Q: The target is cytochrome c biogenesis protein CcdA from Pseudomonadota, possibly one domain of it: MKFIVIETTYPNLQQAKNLAEILLKNKFAACVQFQKIESTYVWEGKIENSHEILVSIKTISSFFDEIEKIIKKHHSYETPQIIATVINQGSKDYLEWVEKSLA

The starting nanobody, numbered sequentially along its chain, is: QVQLQESGGGLVQAGGSLRLSCAASGSISSSRALGWYRQAPGKEREFVAAINSYEVGTYADSVKGRFTISRDNAKNTVYLQMNSLKPEDTAVYYCAVFPRHPGGVGYWGQGTQVTVSS

Co-folded model of the target and the binder:
């Protein structure tokens, strides 16, 4: 079992909060955090900017597949960002709290 | 080119109902999410509702339980059923096509006025 952070983005906070409610109610996430970000990318040969909400989901690796399905089902992007970073180290009592918060 | 045409706005008394429609023309795949934003005078445009290709709806907290979003893929049209309308719902409502991916391109309609009198 590994602790992970799953990241996705939404075009607005209301859609991001909707995902968080689903994940928290099902106990697939211990904590969901939001950040306002600016995304820069190439679109049709031009550099474009957009404003998004970055969503960080604190969870465990065994829930990745279920969380991916939920994100895809409840997302307004066809191809949303869904990536996981392994938490190599964390304070013991915080990681214990994460595990206790999950199904 | 993508064109979005909203209809169904108007004046209604508080507690009443309206149904907004938006027909999307041009090269819009039925896999795109569709939705609605609104803008009241002196305020920023805010998210109201979205519906994806799985027909799963997402709503702003201020409209949950009162508004219902739906789509007809054969007509490339999205609908917003607005019930139990309040004066606070008074705004220009904009149809939207959401981006396909982070950093992608979305589209907006011209907007339709909804006015809810007390």
């Amino acid at each position: 079992m590994k602790f992970i952070v799953i990241e996705t983005t939404y075009p607005n906070l209301q859609q991001a909060k909707n995902l968080a409610e689903i994940l928290l109610k099902n106990k697939f996430a211990a904590c969901v955090q939001f950040q306002k970000i600016e995304s820069t990318y190439v679109w049709e040969g031009k550099i474009e900017n957009s404003h998004e909400i970055l969503v960080s989901i604190k969870t465990i690796s065994s829930f990745f597949d279920e969380i991916e399905k939920i994100i895809k089902k409840h997302h307004s992007y066809e191809t949303p960002q869904i990536i996981a970073t392994v938490i190599n180290q964390g304070s013991k009592d915080y990681l214990e709290w994460v595990e206790k918060s999950l199904a | 080119q993508v064109q979005l045409q909203e209809s169904g706005g108007g004046l209604v008394q508080a507690g009443g109902s309206l149904r907004l429609s938006c027909a999307a023309s041009g090269s819009i795949s039925s896999s795109r999410a569709l939705g609605w934003y609104r803008q009241a005078p002196g305020k920023e445009r805010e998210f109201v509702a979205a519906i994806n290709s799985y027909e799963v709806g997402t709503y702003a907290d201020s409209v949950k339980g009162r508004f219902t979003i739906s789509r007809d893929n054969a007509k490339n049209t999205v609908y917003l059923q607005m019930n139990s309308l309040k004066p606070e719902d008074t705004a220009v409502y904009y149809c939207a096509v959401f981006p396909r991916h982070p950093g992608g391109v979305g589209y907006w309609g011209q907007g339709t006025q909804v006015t809810v009198s007390s």

A: All structures and outcomes here are computed predictions, not measurements.

Q: Does F98Y, in CDR3, improve binding, or is it a liability?

A: It improves predicted binding and becomes the incumbent. Tyr98 keeps phenylalanine's packing on the target's Pro11 and Ser76, and its hydroxyl adds a hydrogen bond to Gln15. The binder's Gly103 and Gly104 also gain backbone hydrogen bonds to target Tyr77.

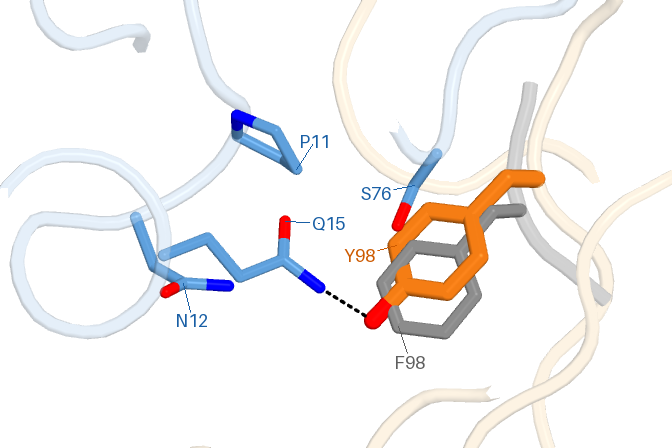
F98Y near target Pro11, Gln15 and Ser76, with the old side chain gray, the new orange and the target blue. In every panel, a dashed line is a polar contact in that particular model; some don't hold up in repeat predictions, and the text doesn't count them.

Q: What verdict would you give Y98W for binding the target?

A: Unfavourable; predicted binding goes down. Tryptophan keeps tyrosine's contacts and reaches target Tyr77, but the binder's Tyr37 and Gly104 lose hydrogen bonds to Asn12 and Tyr77. The larger ring may disturb its neighbours.

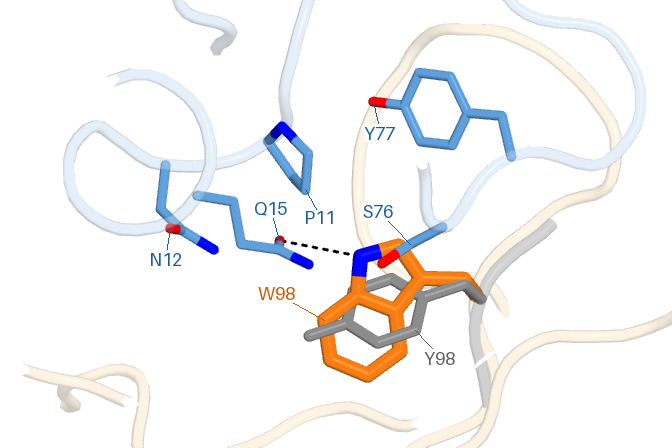
Y98W near target Pro11, Gln15 and Tyr77.

Q: Does the S31R variant hold on to the target more tightly?

A: Seemingly not; its modelled grip stays similar, so serine remains. This CDR1 position trades a hydrogen bond to target Glu78 for a salt bridge. The binder's Arg100 already pairs with that glutamate, so a second charge may add little.

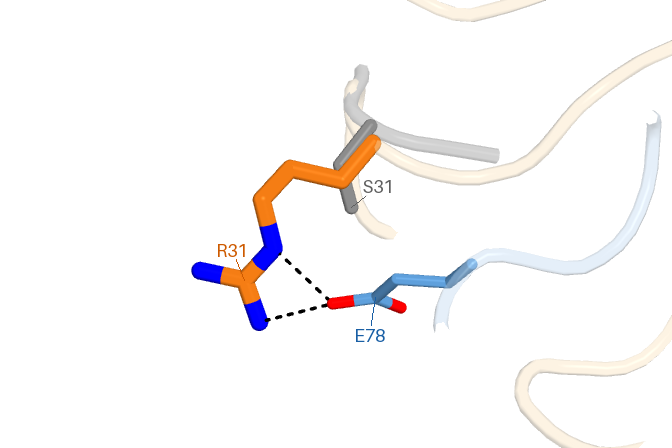
S31R beside target Glu78.

Q: Suppose A33N were introduced into CDR1. What would happen to binding?

A: It is predicted to weaken. Asparagine packs on target Ser76, as alanine does, and adds hydrogen bonds to the backbone of His75 and Ser76. However, the binder's Tyr98 loses its bond to Gln15, which suggests crowding.

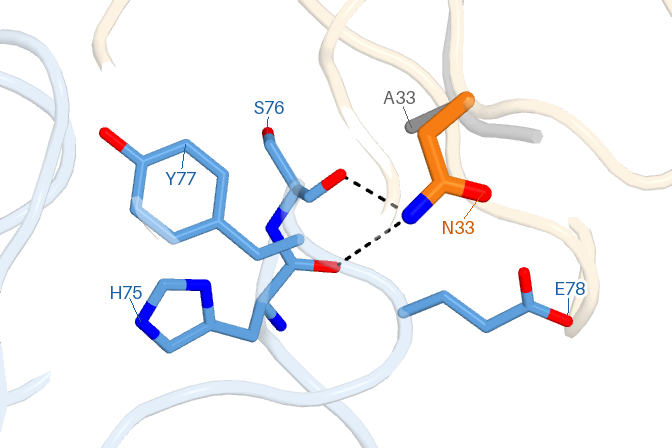
A33N near target His75 and Ser76.

Q: What would you expect G104K, in CDR3, to do to binding strength?

A: Probably nothing, by the prediction, so glycine stays. Lysine replaces the backbone hydrogen bond to target Tyr77 with one to Tyr41 and forms a salt bridge with Glu48. The binder's Tyr98 loses its bond to Gln15, and the gains and losses may cancel.

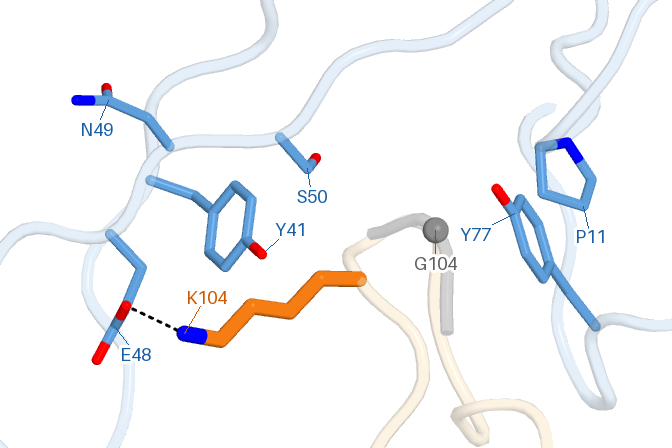
G104K near target Tyr41, Glu48 and Tyr77.

Q: Suppose P99R were present in CDR3. Would the nanobody become a poorer binder?

A: No, a better one in the model, and the new incumbent. Proline packs on target Tyr77, whereas arginine lies against the strand residues Tyr41 and Trp43 and forms a salt bridge with Glu48. Its long, cationic side chain plausibly suits aromatic rings beside an acid.

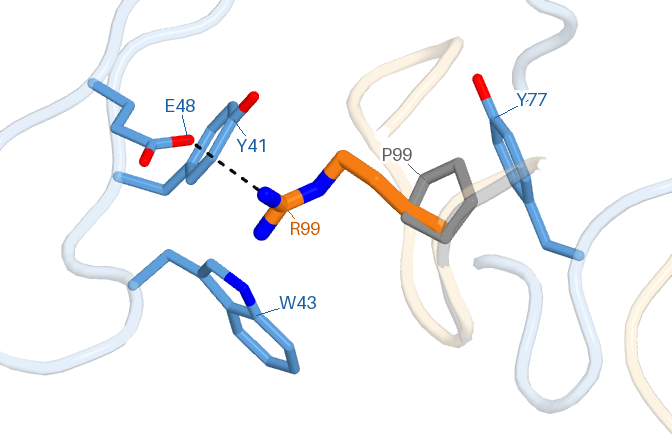
P99R near target Tyr41, Trp43, Glu48 and Tyr77.

Q: Is N52D, in CDR2, a help or a liability?

A: It's a large predicted liability. Asparagine hydrogen-bonds to the backbone of target Lys73 and His75, which aspartate hardly reaches, and the binder's Val56 and Thr58 lose packing too. Aspartate cannot donate to backbone carbonyls, and its charge may repel them at this helix end.

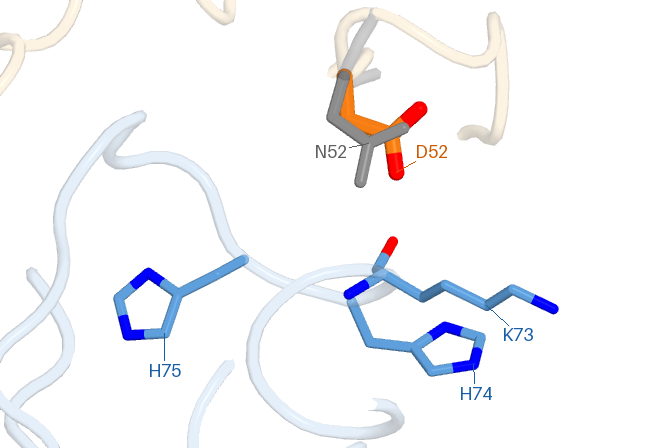
N52D near target Lys73, His74 and His75.

Q: What is your verdict on G103K, in CDR3?

A: Very unfavourable; predicted binding falls sharply. Glycine's backbone hydrogen bonds to target Tyr41, Glu52 and Tyr77 give way to lysine packing on those residues and Ser39. The binder's Arg100 also loses its backbone pairing with Glu78, as though the side chain displaces the loop.

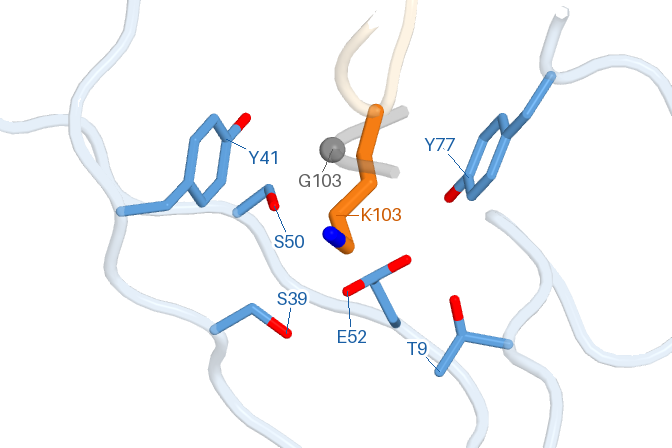
G103K near target Ser39, Tyr41, Glu52 and Tyr77.

Q: Does the A33G variant hold on more tightly?

A: Seemingly yes; it is predicted to, and becomes the incumbent. Glycine gives up most of alanine's contact with target Ser76, but the binder's Ser31, Tyr98 and Pro102 gain packing on Glu78, Tyr77 and Gln81. Given the asparagine result, less bulk here may let neighbours settle closer.

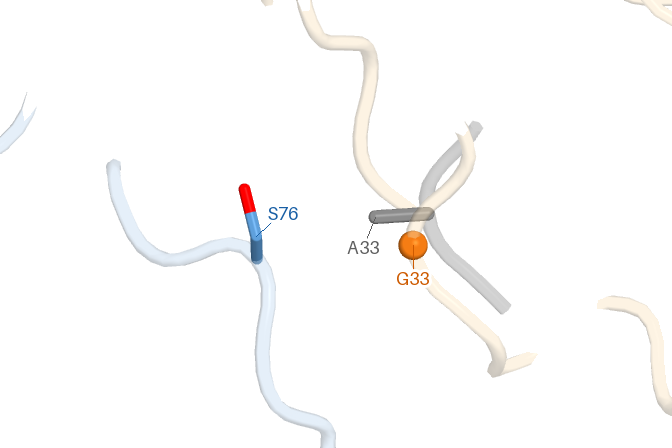
A33G beside target Ser76.

Q: Suppose the reversal R99P were introduced now. What would happen?

A: Modelled binding would weaken. Proline returns to target Tyr77 and abandons Tyr41 and Trp43. Arginine is preferred even though this incumbent lacks the Glu48 salt bridge, so its advantage seems not to depend on that pairing.

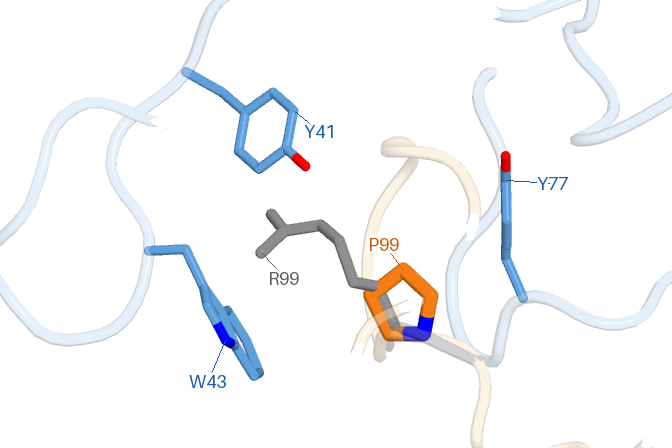
R99P near target Tyr41, Trp43 and Tyr77.

Q: What would you expect from P102H, in CDR3?

A: Probably no change in predicted binding, so proline stays. Proline packs on target Tyr77, Pro80 and Gln81; histidine keeps Gln81, packs on Tyr41 and Glu52, and hydrogen-bonds to Thr9 and Glu52. The binder's Gly103 loses two hydrogen-bond partners and gains one, so the exchange looks even.

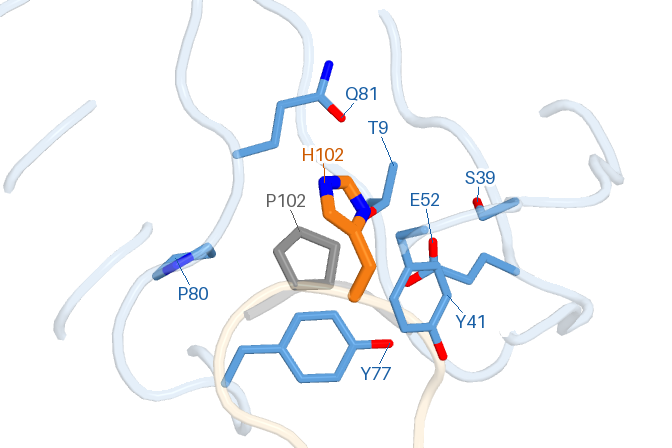
P102H near target Thr9, Glu52, Tyr77 and Gln81.

Q: With G104H present, would this be a poorer binder?

A: Yes, a much poorer one in the prediction. Histidine gives up glycine's bond to target Tyr77, packs on Pro11 and Ser50, and bonds to the His51 backbone. The binder's His101 and Pro102 lose packing on Thr79, Tyr77 and Pro80, suggesting a shifted loop.

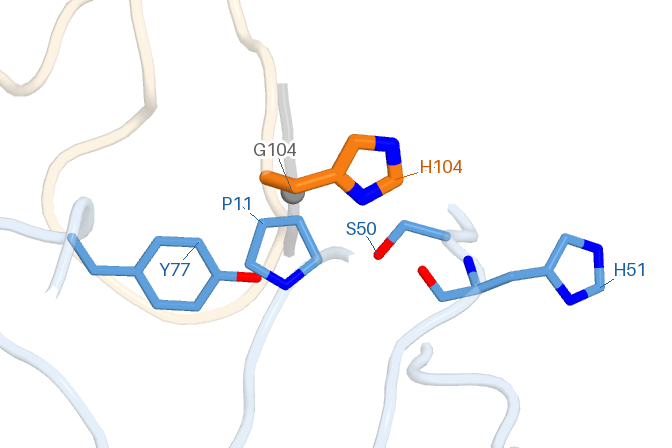
G104H near target Pro11, Ser50, His51 and Tyr77.

Q: Does G103N improve binding or harm it?

A: It greatly harms predicted binding. Glycine's backbone bonds to target Tyr41, Ser50 and Glu52 are replaced by packing on Tyr41 alone, and the binder's Tyr98 loses its bond to Gln15. As with lysine, a side chain seems to obstruct the backbone's close approach.

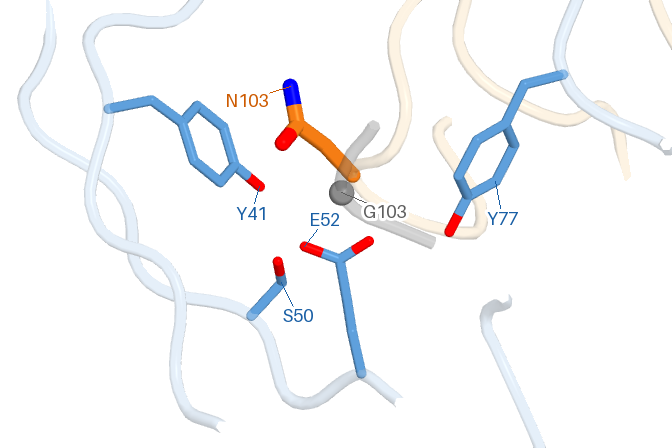
G103N near target Tyr41, Ser50 and Glu52.

Q: How would you judge R99Y?

A: Unfavourable; computed binding drops steeply. Tyrosine packs on target Tyr41 and Trp43 just as arginine does, so the contacts don't explain the loss. Arginine's charge or flexibility may matter.

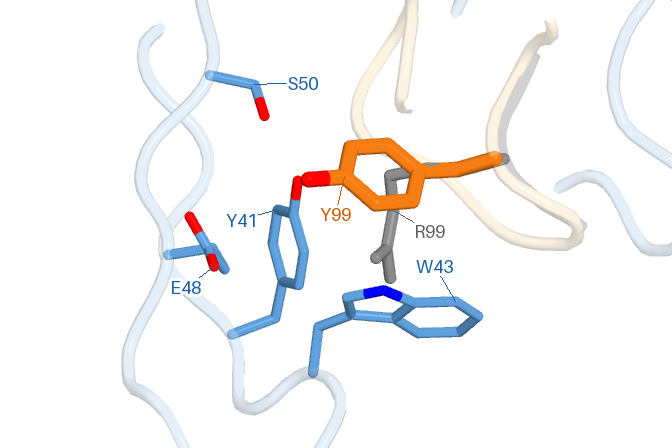
R99Y near target Tyr41, Trp43 and Glu48.

Q: Does the Y98N variant grip more tightly?

A: Seemingly not; its predicted grip loosens greatly. Asparagine hydrogen-bonds to target Ser76 but forfeits tyrosine's packing on Pro11, Ser76 and Tyr77 and its bond to Gln15. A small polar group probably leaves this site underfilled.

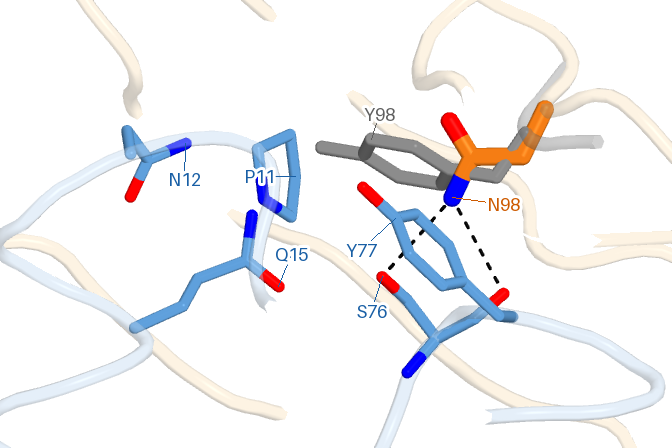
Y98N near target Pro11, Gln15, Ser76 and Tyr77.

Q: Suppose G106A were introduced into CDR3. What would follow?

A: Probably little change in modelled binding, and glycine is kept. The added methyl packs on target Trp43, which glycine only grazes, while the binder's Tyr107 loses its hydrogen bond to Glu44. The two may offset each other.

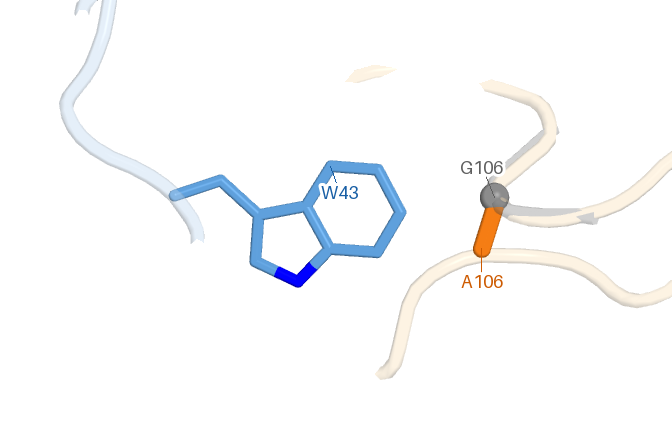
G106A beside target Trp43.

Q: What would you expect Y98R to do to binding?

A: Weaken it greatly, the prediction suggests, though the variant cannot be placed reliably on the target, so its contacts are unknown. A flexible, charged chain may be a poor substitute for the ring lying against target Pro11, Ser76 and Tyr77.

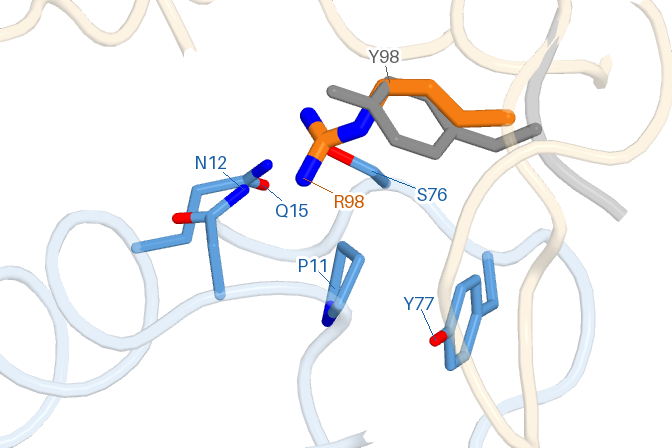
Y98R overlaid on the incumbent's pose, near target Pro11, Ser76 and Tyr77.

Q: Suppose G104S were present. Would binding be poorer?

A: Yes, far poorer in the model. Serine packs on target Pro11 instead of bonding to Tyr77, and the binder's Pro102 loses Tyr77, Pro80 and Gln81. Histidine disrupts similar packing. Lysine is tolerated in an earlier incumbent, perhaps through its salt bridge, so glycine may not be strictly required.

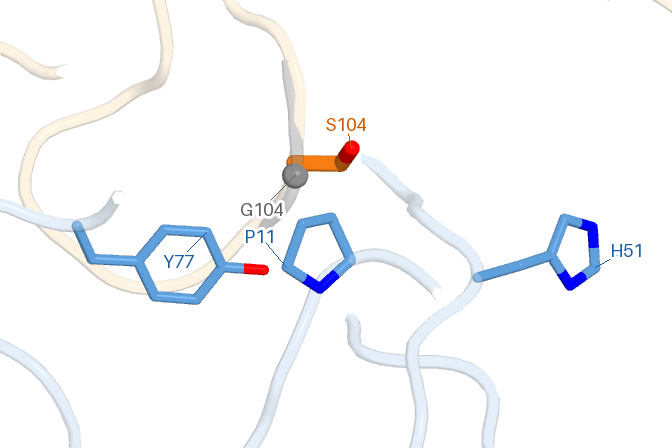
G104S near target Pro11, His51 and Tyr77.

Q: Which design comes out best overall?

A: The one carrying A33G, F98Y and P99R. It is predicted to bind far better than the start, with a confidently modelled interface: QVQLQESGGGLVQAGGSLRLSCAASGSISSSRGLGWYRQAPGKEREFVAAINSYEVGTYADSVKGRFTISRDNAKNTVYLQMNSLKPEDTAVYYCAVYRRHPGGVGYWGQGTQVTVSS

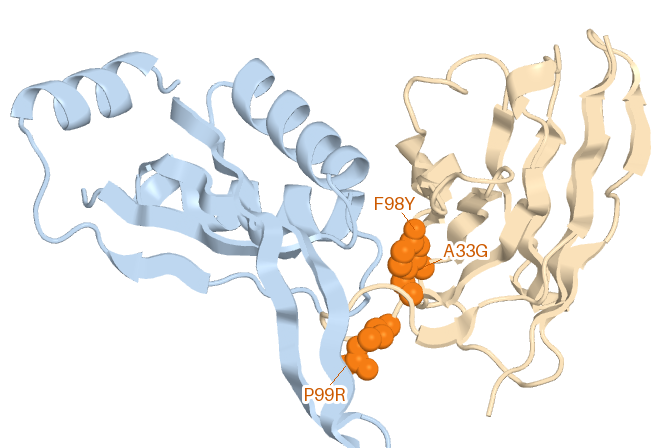
The final complex, with the target pale blue, the binder pale orange and the changed side chains as orange spheres.

Q: What does this target want from a binder?

A: The predictions favour a close-fitting CDR3. Binder position 98 does best with tyrosine, whose ring covers target Pro11, Ser76 and Tyr77 while its hydroxyl reaches Gln15. Position 99 prefers arginine against Tyr41 and Trp43. Arg100, untested by substitution, pairs with Glu78 through both backbone and charge. Glycine at 103, and most safely at 104, lets the backbone hydrogen-bond to the target.

Outside CDR3, the models favour glycine at 33 and a neutral hydrogen-bond donor, asparagine, at 52 facing the backbone of target Lys73 and His75. Positions 31, 102 and 106 tolerate the substitutions tried, without gain.

The predictions argue against bulk at 33, an acid at 52, oversized or nonaromatic residues at 98, proline or tyrosine at 99, side chains at 103, and histidine or serine at 104. A new contact tends not to pay when it costs the neighbours theirs.